Nanobody mutations against a Jeotgalicoccus IDEAL domain protein

The target is an IDEAL domain protein from Jeotgalicoccus, possibly a single domain of it: MEKRTINILSQKRAFLDAINDLSSDMVLQDSIKAYYRELYNEKIETALIVKDKETFIKYTDLLNEL

The starting nanobody, numbered sequentially along its chain like the target: QVQLVESGGGLVQAGGSLRLSCAASGFIDSIEYMAWYRQAPGKEREWVAAIAIVFDIIKYADSVKGRFTISRDNAKNTVYLQMNSLKPEDTAVYYCYVFSGTRYWGQGTQVTVSA

Predicted complex (target, then binder):
Amino acid sequence: MEKRTINILSQKRAFLDAINDLSSDMVLQDSIKAYYRELYNEKIETALIVKDKETFIKYTDLLNEL
Amino acid sequence: QVQLVESGGGLVQAGGSLRLSCAASGFIDSIEYMAWYRQAPGKEREWVAAIAIVFDIIKYADSVKGRFTISRDNAKNTVYLQMNSLKPEDTAVYYCYVFSGTRYWGQGTQVTVSA
């Protein structure tokens, strides 16, 4: 991995960490969790229709981590 | 039209057991996935356990692993949740969910676990 690529990834991670800090508000956290819960349920349902076992496992694991 | 009906909820002391049942009021073709969710007062609804019939997989939330068992009766298209070693934090309305290309939700059954 080139040093420039590593620096870009480090900046992206720092940006995501800042967003997480701003989302520490209980109301915003609940809204974010509700959004991802619905998104993951939609991904699970699509995986069931198309019989994609790996996608089903991925998104049920993500649903469990909320 | 078709409705899911949960039963088996109630009041139980910590350490006790309850068995929830969920049955459809009519026929649902090609059920792919059956699940239980729960919602405690002031909290978001959370996933508890599921059977993915299409993949022959059973999965549990970490908070209930080893204490809860999901099962189904193929002949009746009924799903069960055996809840053992219940804790006050398991207190919630428990909802049945069925997916068959279409979402079906039950009306919920109250489970209350007293200390």
């Amino acid at each position: 991995m080139e040093k420039r690529t590593i620096n870009i990834l480090s900046q992206k991670r720092a940006f995501l960490d800042a967003i997480n800090d701003l989302s520490s508000d209980m109301v915003l956290q609940d809204s974010i969790k509700a959004y991802y819960r619905e998104l993951y349920n939609e991904k699970i349902e699509t995986a069931l229709i198309v019989k994609d076992k790996e996608t089903f496992i991925k998104y049920t694991d993500l649903l469990n981590e909320l | 039209q078709v409705q899911l009906v949960e039963s088996g909820g109630g009041l139980v002391q910590a350490g006790g057991s309850l068995r929830l049942s969920c049955a459809a009021s009519g026929f649902i073709d090609s059920i792919e996935y059956m699940a239980w969710y729960r919602q405690a007062p002031g909290k978001e609804r959370e996933w508890v356990a599921a059977i993915a019939i299409v993949f022959d997989i059973i999965k549990y939330a970490d908070s209930v692993k080893g204490r809860f068992t999901i099962s189904r009766d193929n002949a009746k298209n009924t799903v069960y949740l055996q809840m053992n070693s219940l804790k006050p934090e398991d207190t919630a309305v428990y909802y049945c969910y069925v997916f068959s290309g279409t979402r079906y939700w039950g009306q919920g059954t109250q489970v209350t676990v007293s200390a």

All structures and outcomes here come from computation, and none from a laboratory measurement.

1. Tyr97Arg. In the starting nanobody, our first reference, Tyr97 of CDR3 makes a hydrogen bond to Glu45 on a target helix. The mutant is predicted to bind more weakly. It has no reliable pose, so there are no new contacts to read, but offering the glutamate a positive charge is evidently not enough to replace the tyrosine.

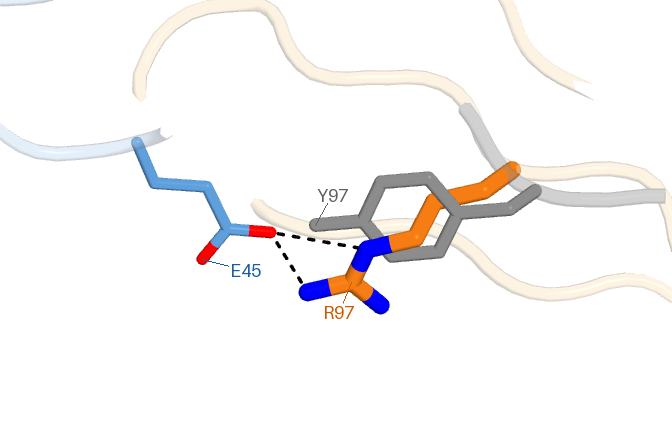
Tyr97Arg beside target Glu45, with the old side chain in gray, the new one in orange and the target's residues in blue. The close-ups each come from a single predicted structure, whose polar contacts are dashed; the discussion ignores those that don't recur across predictions.

2. Glu32Ile. Glu32, in CDR1, only grazes the target's Leu48 and Ile49. Predicted binding tightens, and this mutant becomes the reference. Ile32 packs against both residues, although elsewhere binder Arg45 loses a backbone hydrogen bond to target Arg37, and binder Ile57 leaves target Phe56. The gain probably comes from replacing a carboxylate with hydrocarbon beside a hydrophobic patch.

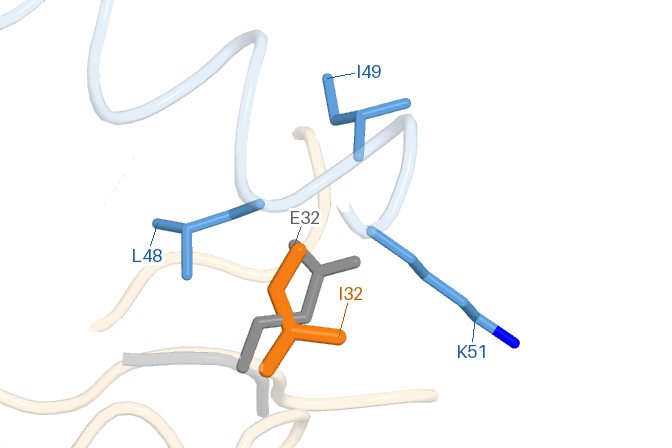
Glu32Ile with target Leu48, Ile49 and Lys51.

3. Tyr97Pro. This again removes the CDR3 hydroxyl that bonds to target Glu45. The mutant is predicted to bind far more weakly and cannot be placed with confidence. Proline has no hydrogen bond donor, and its ring may also distort the strand leading into CDR3.

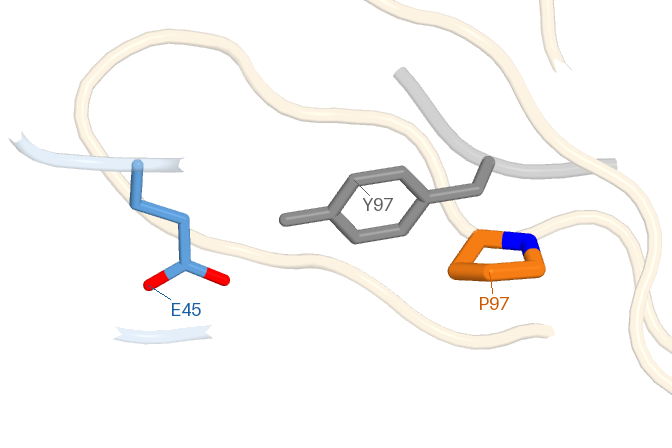
Tyr97Pro near target Glu45.

4. Phe55Tyr. Phe55 of CDR2 lies against the target's Leu48, Lys51, Asp52, Lys53 and Phe56, where a short loop joins two helices. Much weaker binding is predicted. Yet Tyr55 keeps all that packing and adds hydrogen bonds to the backbone of target Ala47, Asp52 and Lys53. The contacts do not explain the loss, though burying a hydroxyl may cost more than these bonds repay.

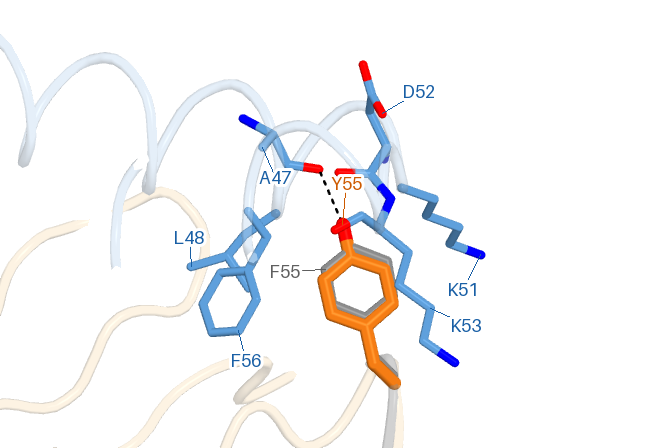
Phe55Tyr among target Ala47, Leu48, Lys51, Asp52, Lys53 and Phe56.

5. Ile32Leu. The reference's CDR1 isoleucine rests on target Leu48 and Ile49. Predicted binding is essentially unchanged, so Ile32 stays. Leucine covers the same residues, while binder Lys59 drops its hydrogen bond to target Thr60. The patch seems to want an aliphatic side chain without much regard for where it branches.

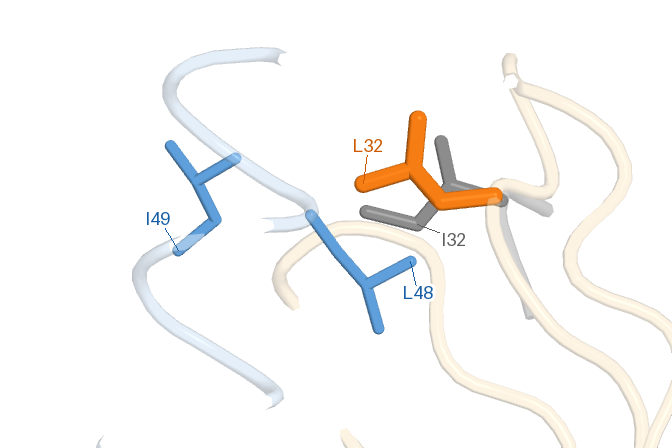
Ile32Leu against target Leu48 and Ile49.

6. Lys59Arg. Lys59, in CDR2, packs against and hydrogen bonds to target Thr60, and forms a salt bridge with target Asp61. This mutant is predicted to bind more tightly and takes over as the reference. Arg59 keeps the hydrogen bond and salt bridge, packs on target Phe56 and bonds to the backbone of target Ile57. The binder's own Ile57 also returns to Phe56. The broad guanidinium group likely helps by serving more partners with the same charge.

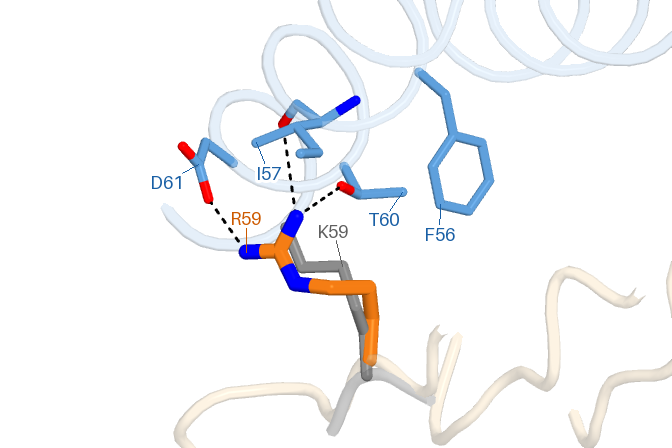
Lys59Arg with target Phe56, Ile57, Thr60 and Asp61.

7. Tyr33Asn. The ring of Tyr33, in CDR1, sits against target Leu48 and Phe56. The mutation leaves the nanobody predicted to bind far more weakly. Asn33 still touches Leu48 but no longer reaches Phe56. A short polar amide is presumably a poor substitute for a ring fitted against these hydrophobic side chains.

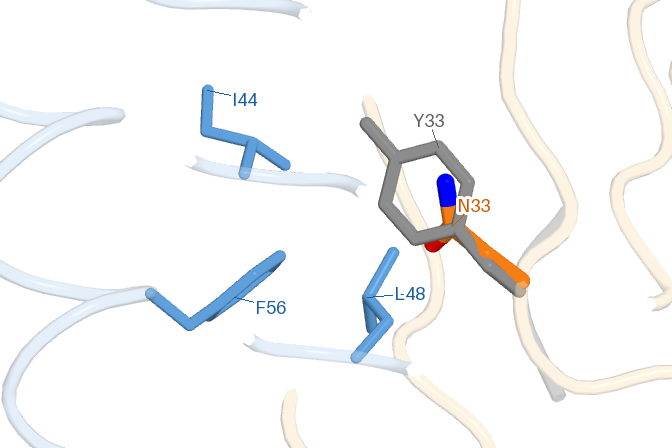
Tyr33Asn near target Ile44, Leu48 and Phe56.

8. Phe55Pro. Here the mutation takes out the CDR2 ring that contacts target Leu48, Phe56 and the stretch from Lys51 to Lys53. Predicted binding weakens sharply, and no dependable pose emerges. Proline is probably too small to fill the site, and it may reshape the CDR2 turn as well.

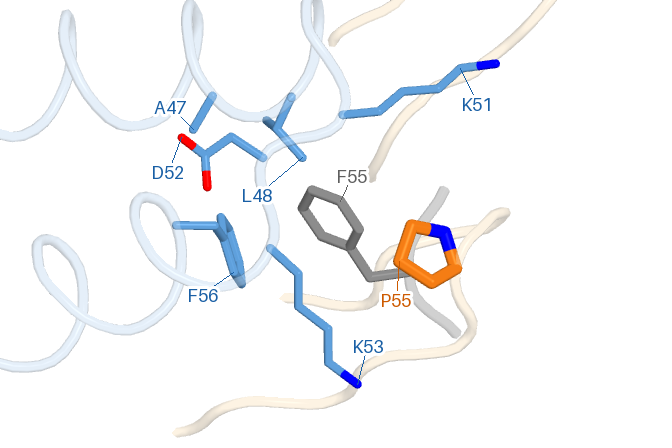
Phe55Pro laid onto the earlier design's pose, with target Leu48, Lys51, Asp52, Lys53 and Phe56.

9. Arg59Trp. Arg59 ties CDR2 to target Phe56, Ile57, Thr60 and Asp61, largely through polar bonds. With tryptophan, the nanobody is expected to bind much more weakly. Its placement is uncertain, so the reason is an inference: a rigid, neutral indole cannot form the salt bridge that lysine and arginine both make, and may not fit.

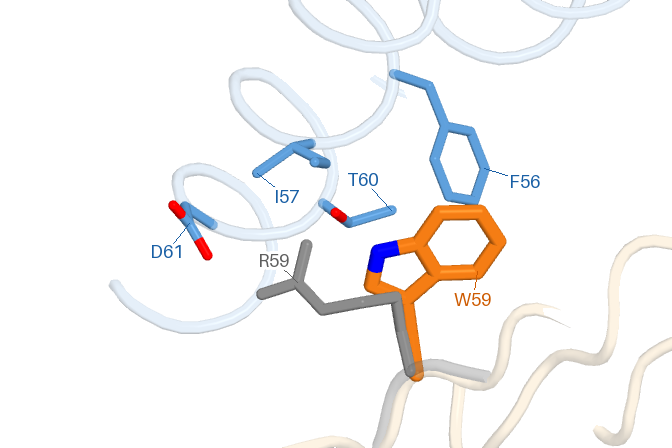
Arg59Trp laid onto the earlier design's pose, with target Phe56, Ile57, Thr60 and Asp61.

10. Tyr97Val. A small branched side chain replaces the CDR3 tyrosine that bonds to target Glu45. The prediction is for weaker binding. Val97 makes no lasting contact with the target. In the framework, Arg45 regains its backbone bond to target Arg37, and Asp62 gains a hydrogen bond to target Asn64 as Tyr60 loses one. Taken with arginine and proline, this suggests that the position needs a hydroxyl held out on a rigid ring.

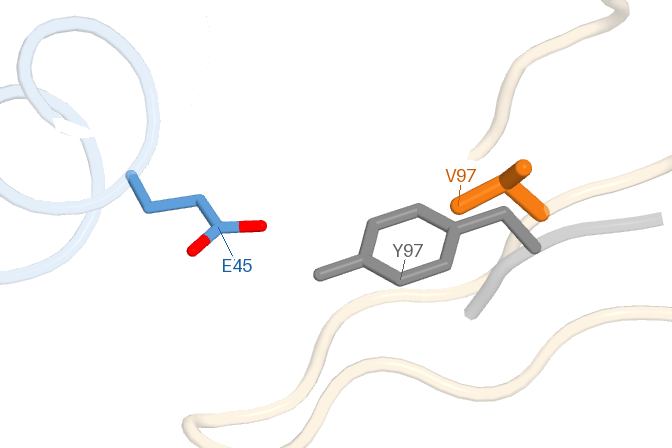
Tyr97Val near target Glu45.

11. Phe99Gly. Phe99, in CDR3, covers target Glu45, Leu48 and Ile49. Without its side chain, the nanobody is predicted to bind more weakly. Gly99 has no stable contact, and although binder Tyr97 now packs on Glu45, binder Arg103 loses its salt bridge to that residue and framework Tyr37 its hydrogen bond to target Asn41. Uncovering the hydrophobic patch is the likely cost.

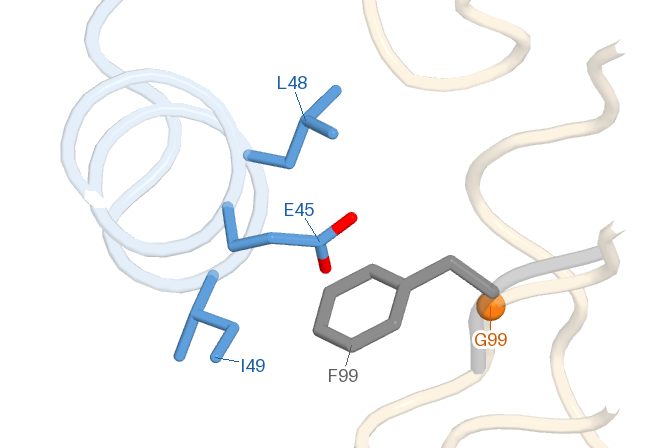
Phe99Gly with target Glu45, Leu48 and Ile49.

12. Phe99Met. The same ring, lying on target Glu45, Leu48 and Ile49, gives way to a flexible thioether. Tighter binding is predicted, making this the new reference. Met99 touches the same residues, and binder Tyr37 loses its bond to target Asn41, so the contacts alone do not account for the gain. Methionine may simply follow the helix surface better than a flat ring.

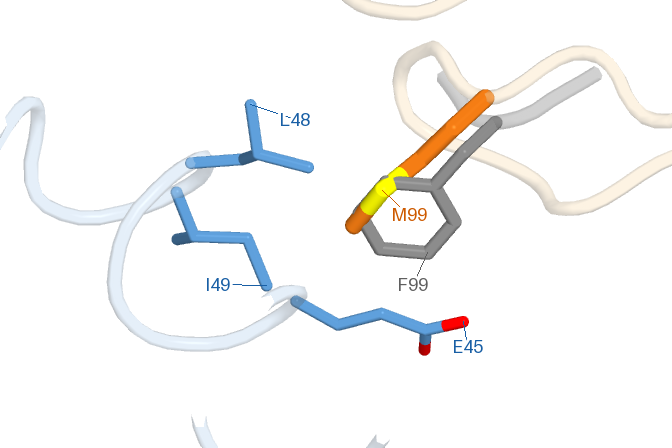
Phe99Met against target Glu45, Leu48 and Ile49.

13. Met99Val. Met99 stretches from CDR3 across target Glu45, Leu48 and Ile49. This mutant is predicted to bind more weakly. Val99 makes no consistent contact, and binder Tyr97 packs on Glu45 just as it does in the glycine mutant. Hydrophobicity alone seems insufficient, because the side chain must also be long enough to reach the helix.

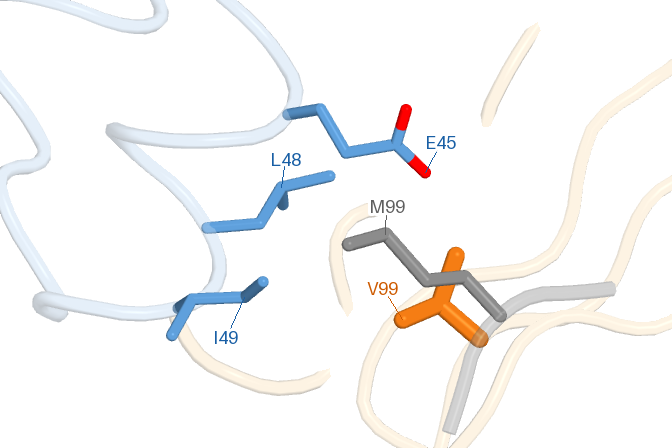
Met99Val with target Glu45, Leu48 and Ile49.

14. Phe55Tyr. The mutation is now made in a reference carrying Arg59 and Met99, where Phe55 still packs on target Leu48, Lys51, Asp52, Lys53 and Phe56. Binding is again predicted to be weaker, though by less than before. Tyr55 retains the packing and bonds to the backbone of target Ala47 and Asp52. Seeing a loss in both backgrounds supports the idea that the hydroxyl is a burden here.

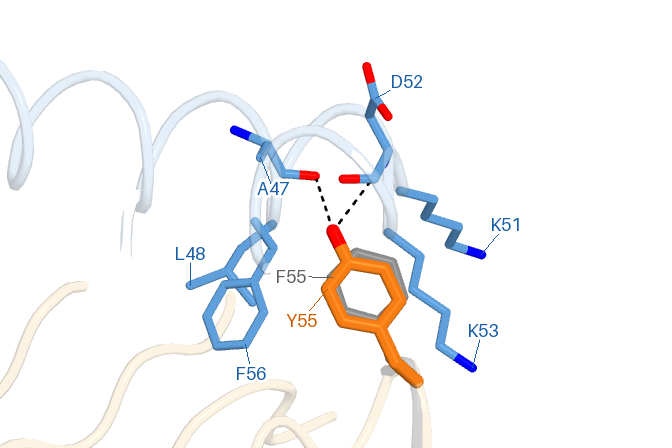
Phe55Tyr with target Ala47, Leu48, Lys51, Asp52, Lys53 and Phe56.

15. Arg103Lys. Arg103, in CDR3, lies against target Glu45 and forms a salt bridge with it. The swap makes no real difference to predicted binding, and the reference keeps its arginine. Lys103 reproduces both interactions. Unlike position 59, this one appears to gain nothing from guanidinium over a simple amine.

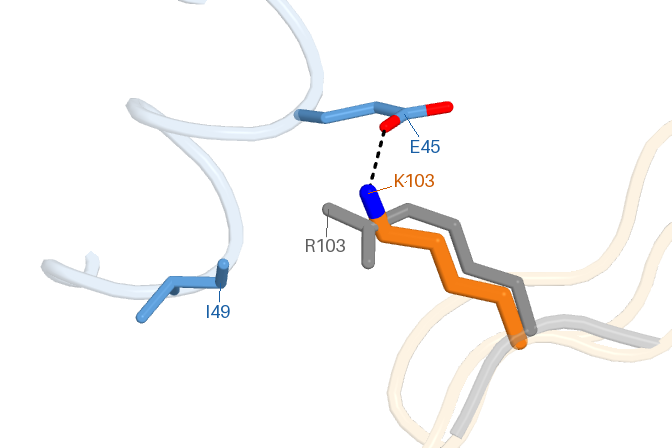
Arg103Lys near target Glu45 and Ile49.

16. Ile57Leu. The binder's Ile57, in CDR2, packs on the target's Lys53, Phe56 and Ile57. The mutant is predicted to bind about as well as the reference and is not carried forward. Leu57 loses Lys53 but holds the hydrophobic partners, which suggests that they matter more.

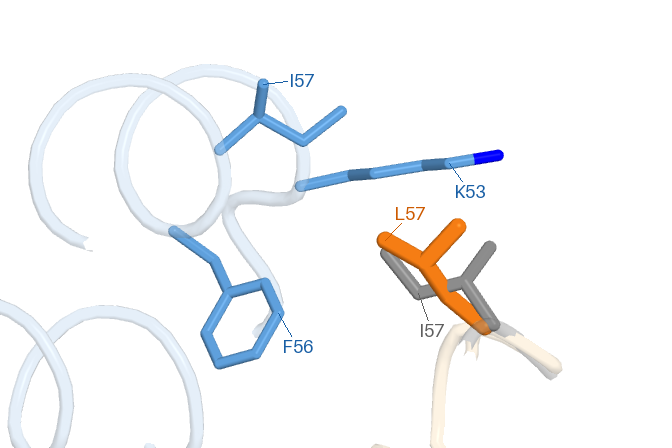
Binder Ile57Leu with target Lys53, Phe56 and Ile57.

17. Phe55Trp. A larger ring replaces the CDR2 phenylalanine that sits against target Leu48, Lys51, Asp52, Lys53 and Phe56. Predicted binding holds about level, and Phe55 remains. Trp55 packs on the same residues. Since the site accommodates an indole, tyrosine's trouble probably lies in its hydroxyl and where that points, more than in bulk.

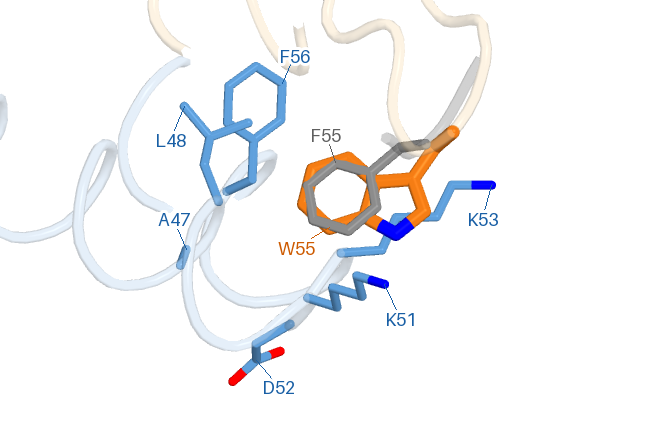
Phe55Trp among target Leu48, Lys51, Asp52, Lys53 and Phe56.

18. Phe55Pro. Proline is tried in the current reference, in place of the ring that spans target Leu48, Phe56 and the loop between them. As before, the mutant is predicted to bind far more weakly and finds no convincing pose. Having Met99 in CDR3 evidently does not make up for the missing ring or any strain in CDR2.

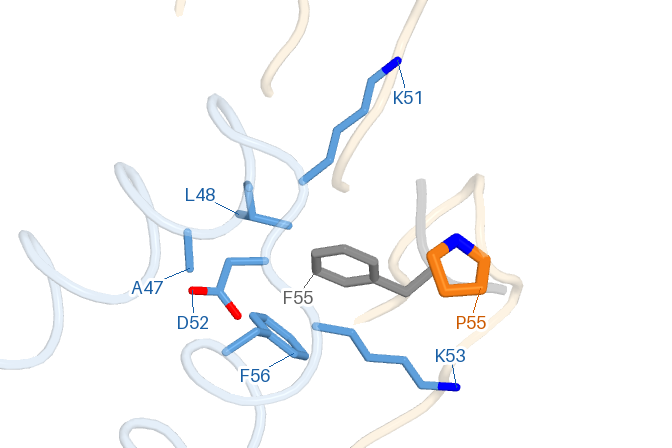
Phe55Pro laid onto the earlier design's pose, near target Ala47, Leu48, Lys51, Asp52, Lys53 and Phe56.

19. Tyr33Trp. Tyr33 of CDR1 contacts target Leu48 and Phe56. The result is much weaker predicted binding. Trp33 keeps both partners and binder Ile32 picks up target Ile49, but framework Trp47 comes away from target Thr60, and binder Ile57 from target Phe56 and Ile57. The larger ring may prop the surfaces apart. With asparagine also unfavorable, this position seems closely matched to tyrosine's size.

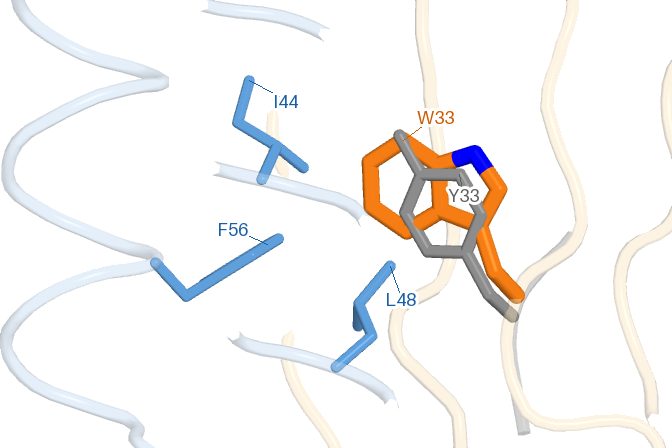
Tyr33Trp near target Ile44, Leu48 and Phe56.

The best design is Glu32Ile + Lys59Arg + Phe99Met. It is predicted to bind far more tightly than the starting nanobody, with moderate confidence in the modelled interface.

Its sequence is: QVQLVESGGGLVQAGGSLRLSCAASGFIDSIIYMAWYRQAPGKEREWVAAIAIVFDIIRYADSVKGRFTISRDNAKNTVYLQMNSLKPEDTAVYYCYVMSGTRYWGQGTQVTVSA

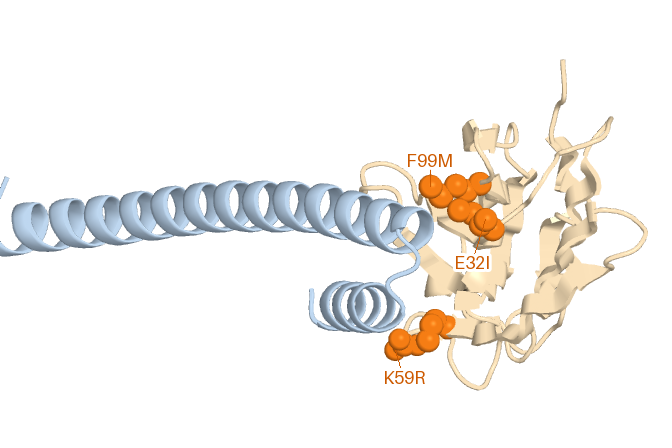
The whole final complex, with the target in pale blue, the binder in pale orange and the side chains that differ from the start as orange spheres.

The predictions favor a binder that covers the target's hydrophobic Leu48, Ile49 and Phe56 with well-fitted side chains. That means isoleucine or leucine at binder position 32, tyrosine at 33, phenylalanine or tryptophan at 55, and isoleucine or leucine at 57. Position 99 needs a long hydrophobic side chain, with methionine ahead of phenylalanine.

They also favor polar partners for the acidic residues on either side. Target Glu45 takes a hydrogen bond from binder Tyr97 and a salt bridge from arginine or lysine at 103, while target Thr60 and Asp61 are best served by arginine at 59. The framework adds contacts, with Trp47 on target Thr60 and Leu63 and with Tyr60 and Asp62 at target Asn64, but no mutant tests their importance.

The choices to avoid, on these predictions, are glutamate at binder position 32, asparagine or tryptophan at 33, tryptophan at 59, arginine, proline or valine at 97, and short side chains at 99. Position 55 disfavors proline, and also tyrosine despite its extra hydrogen bonds.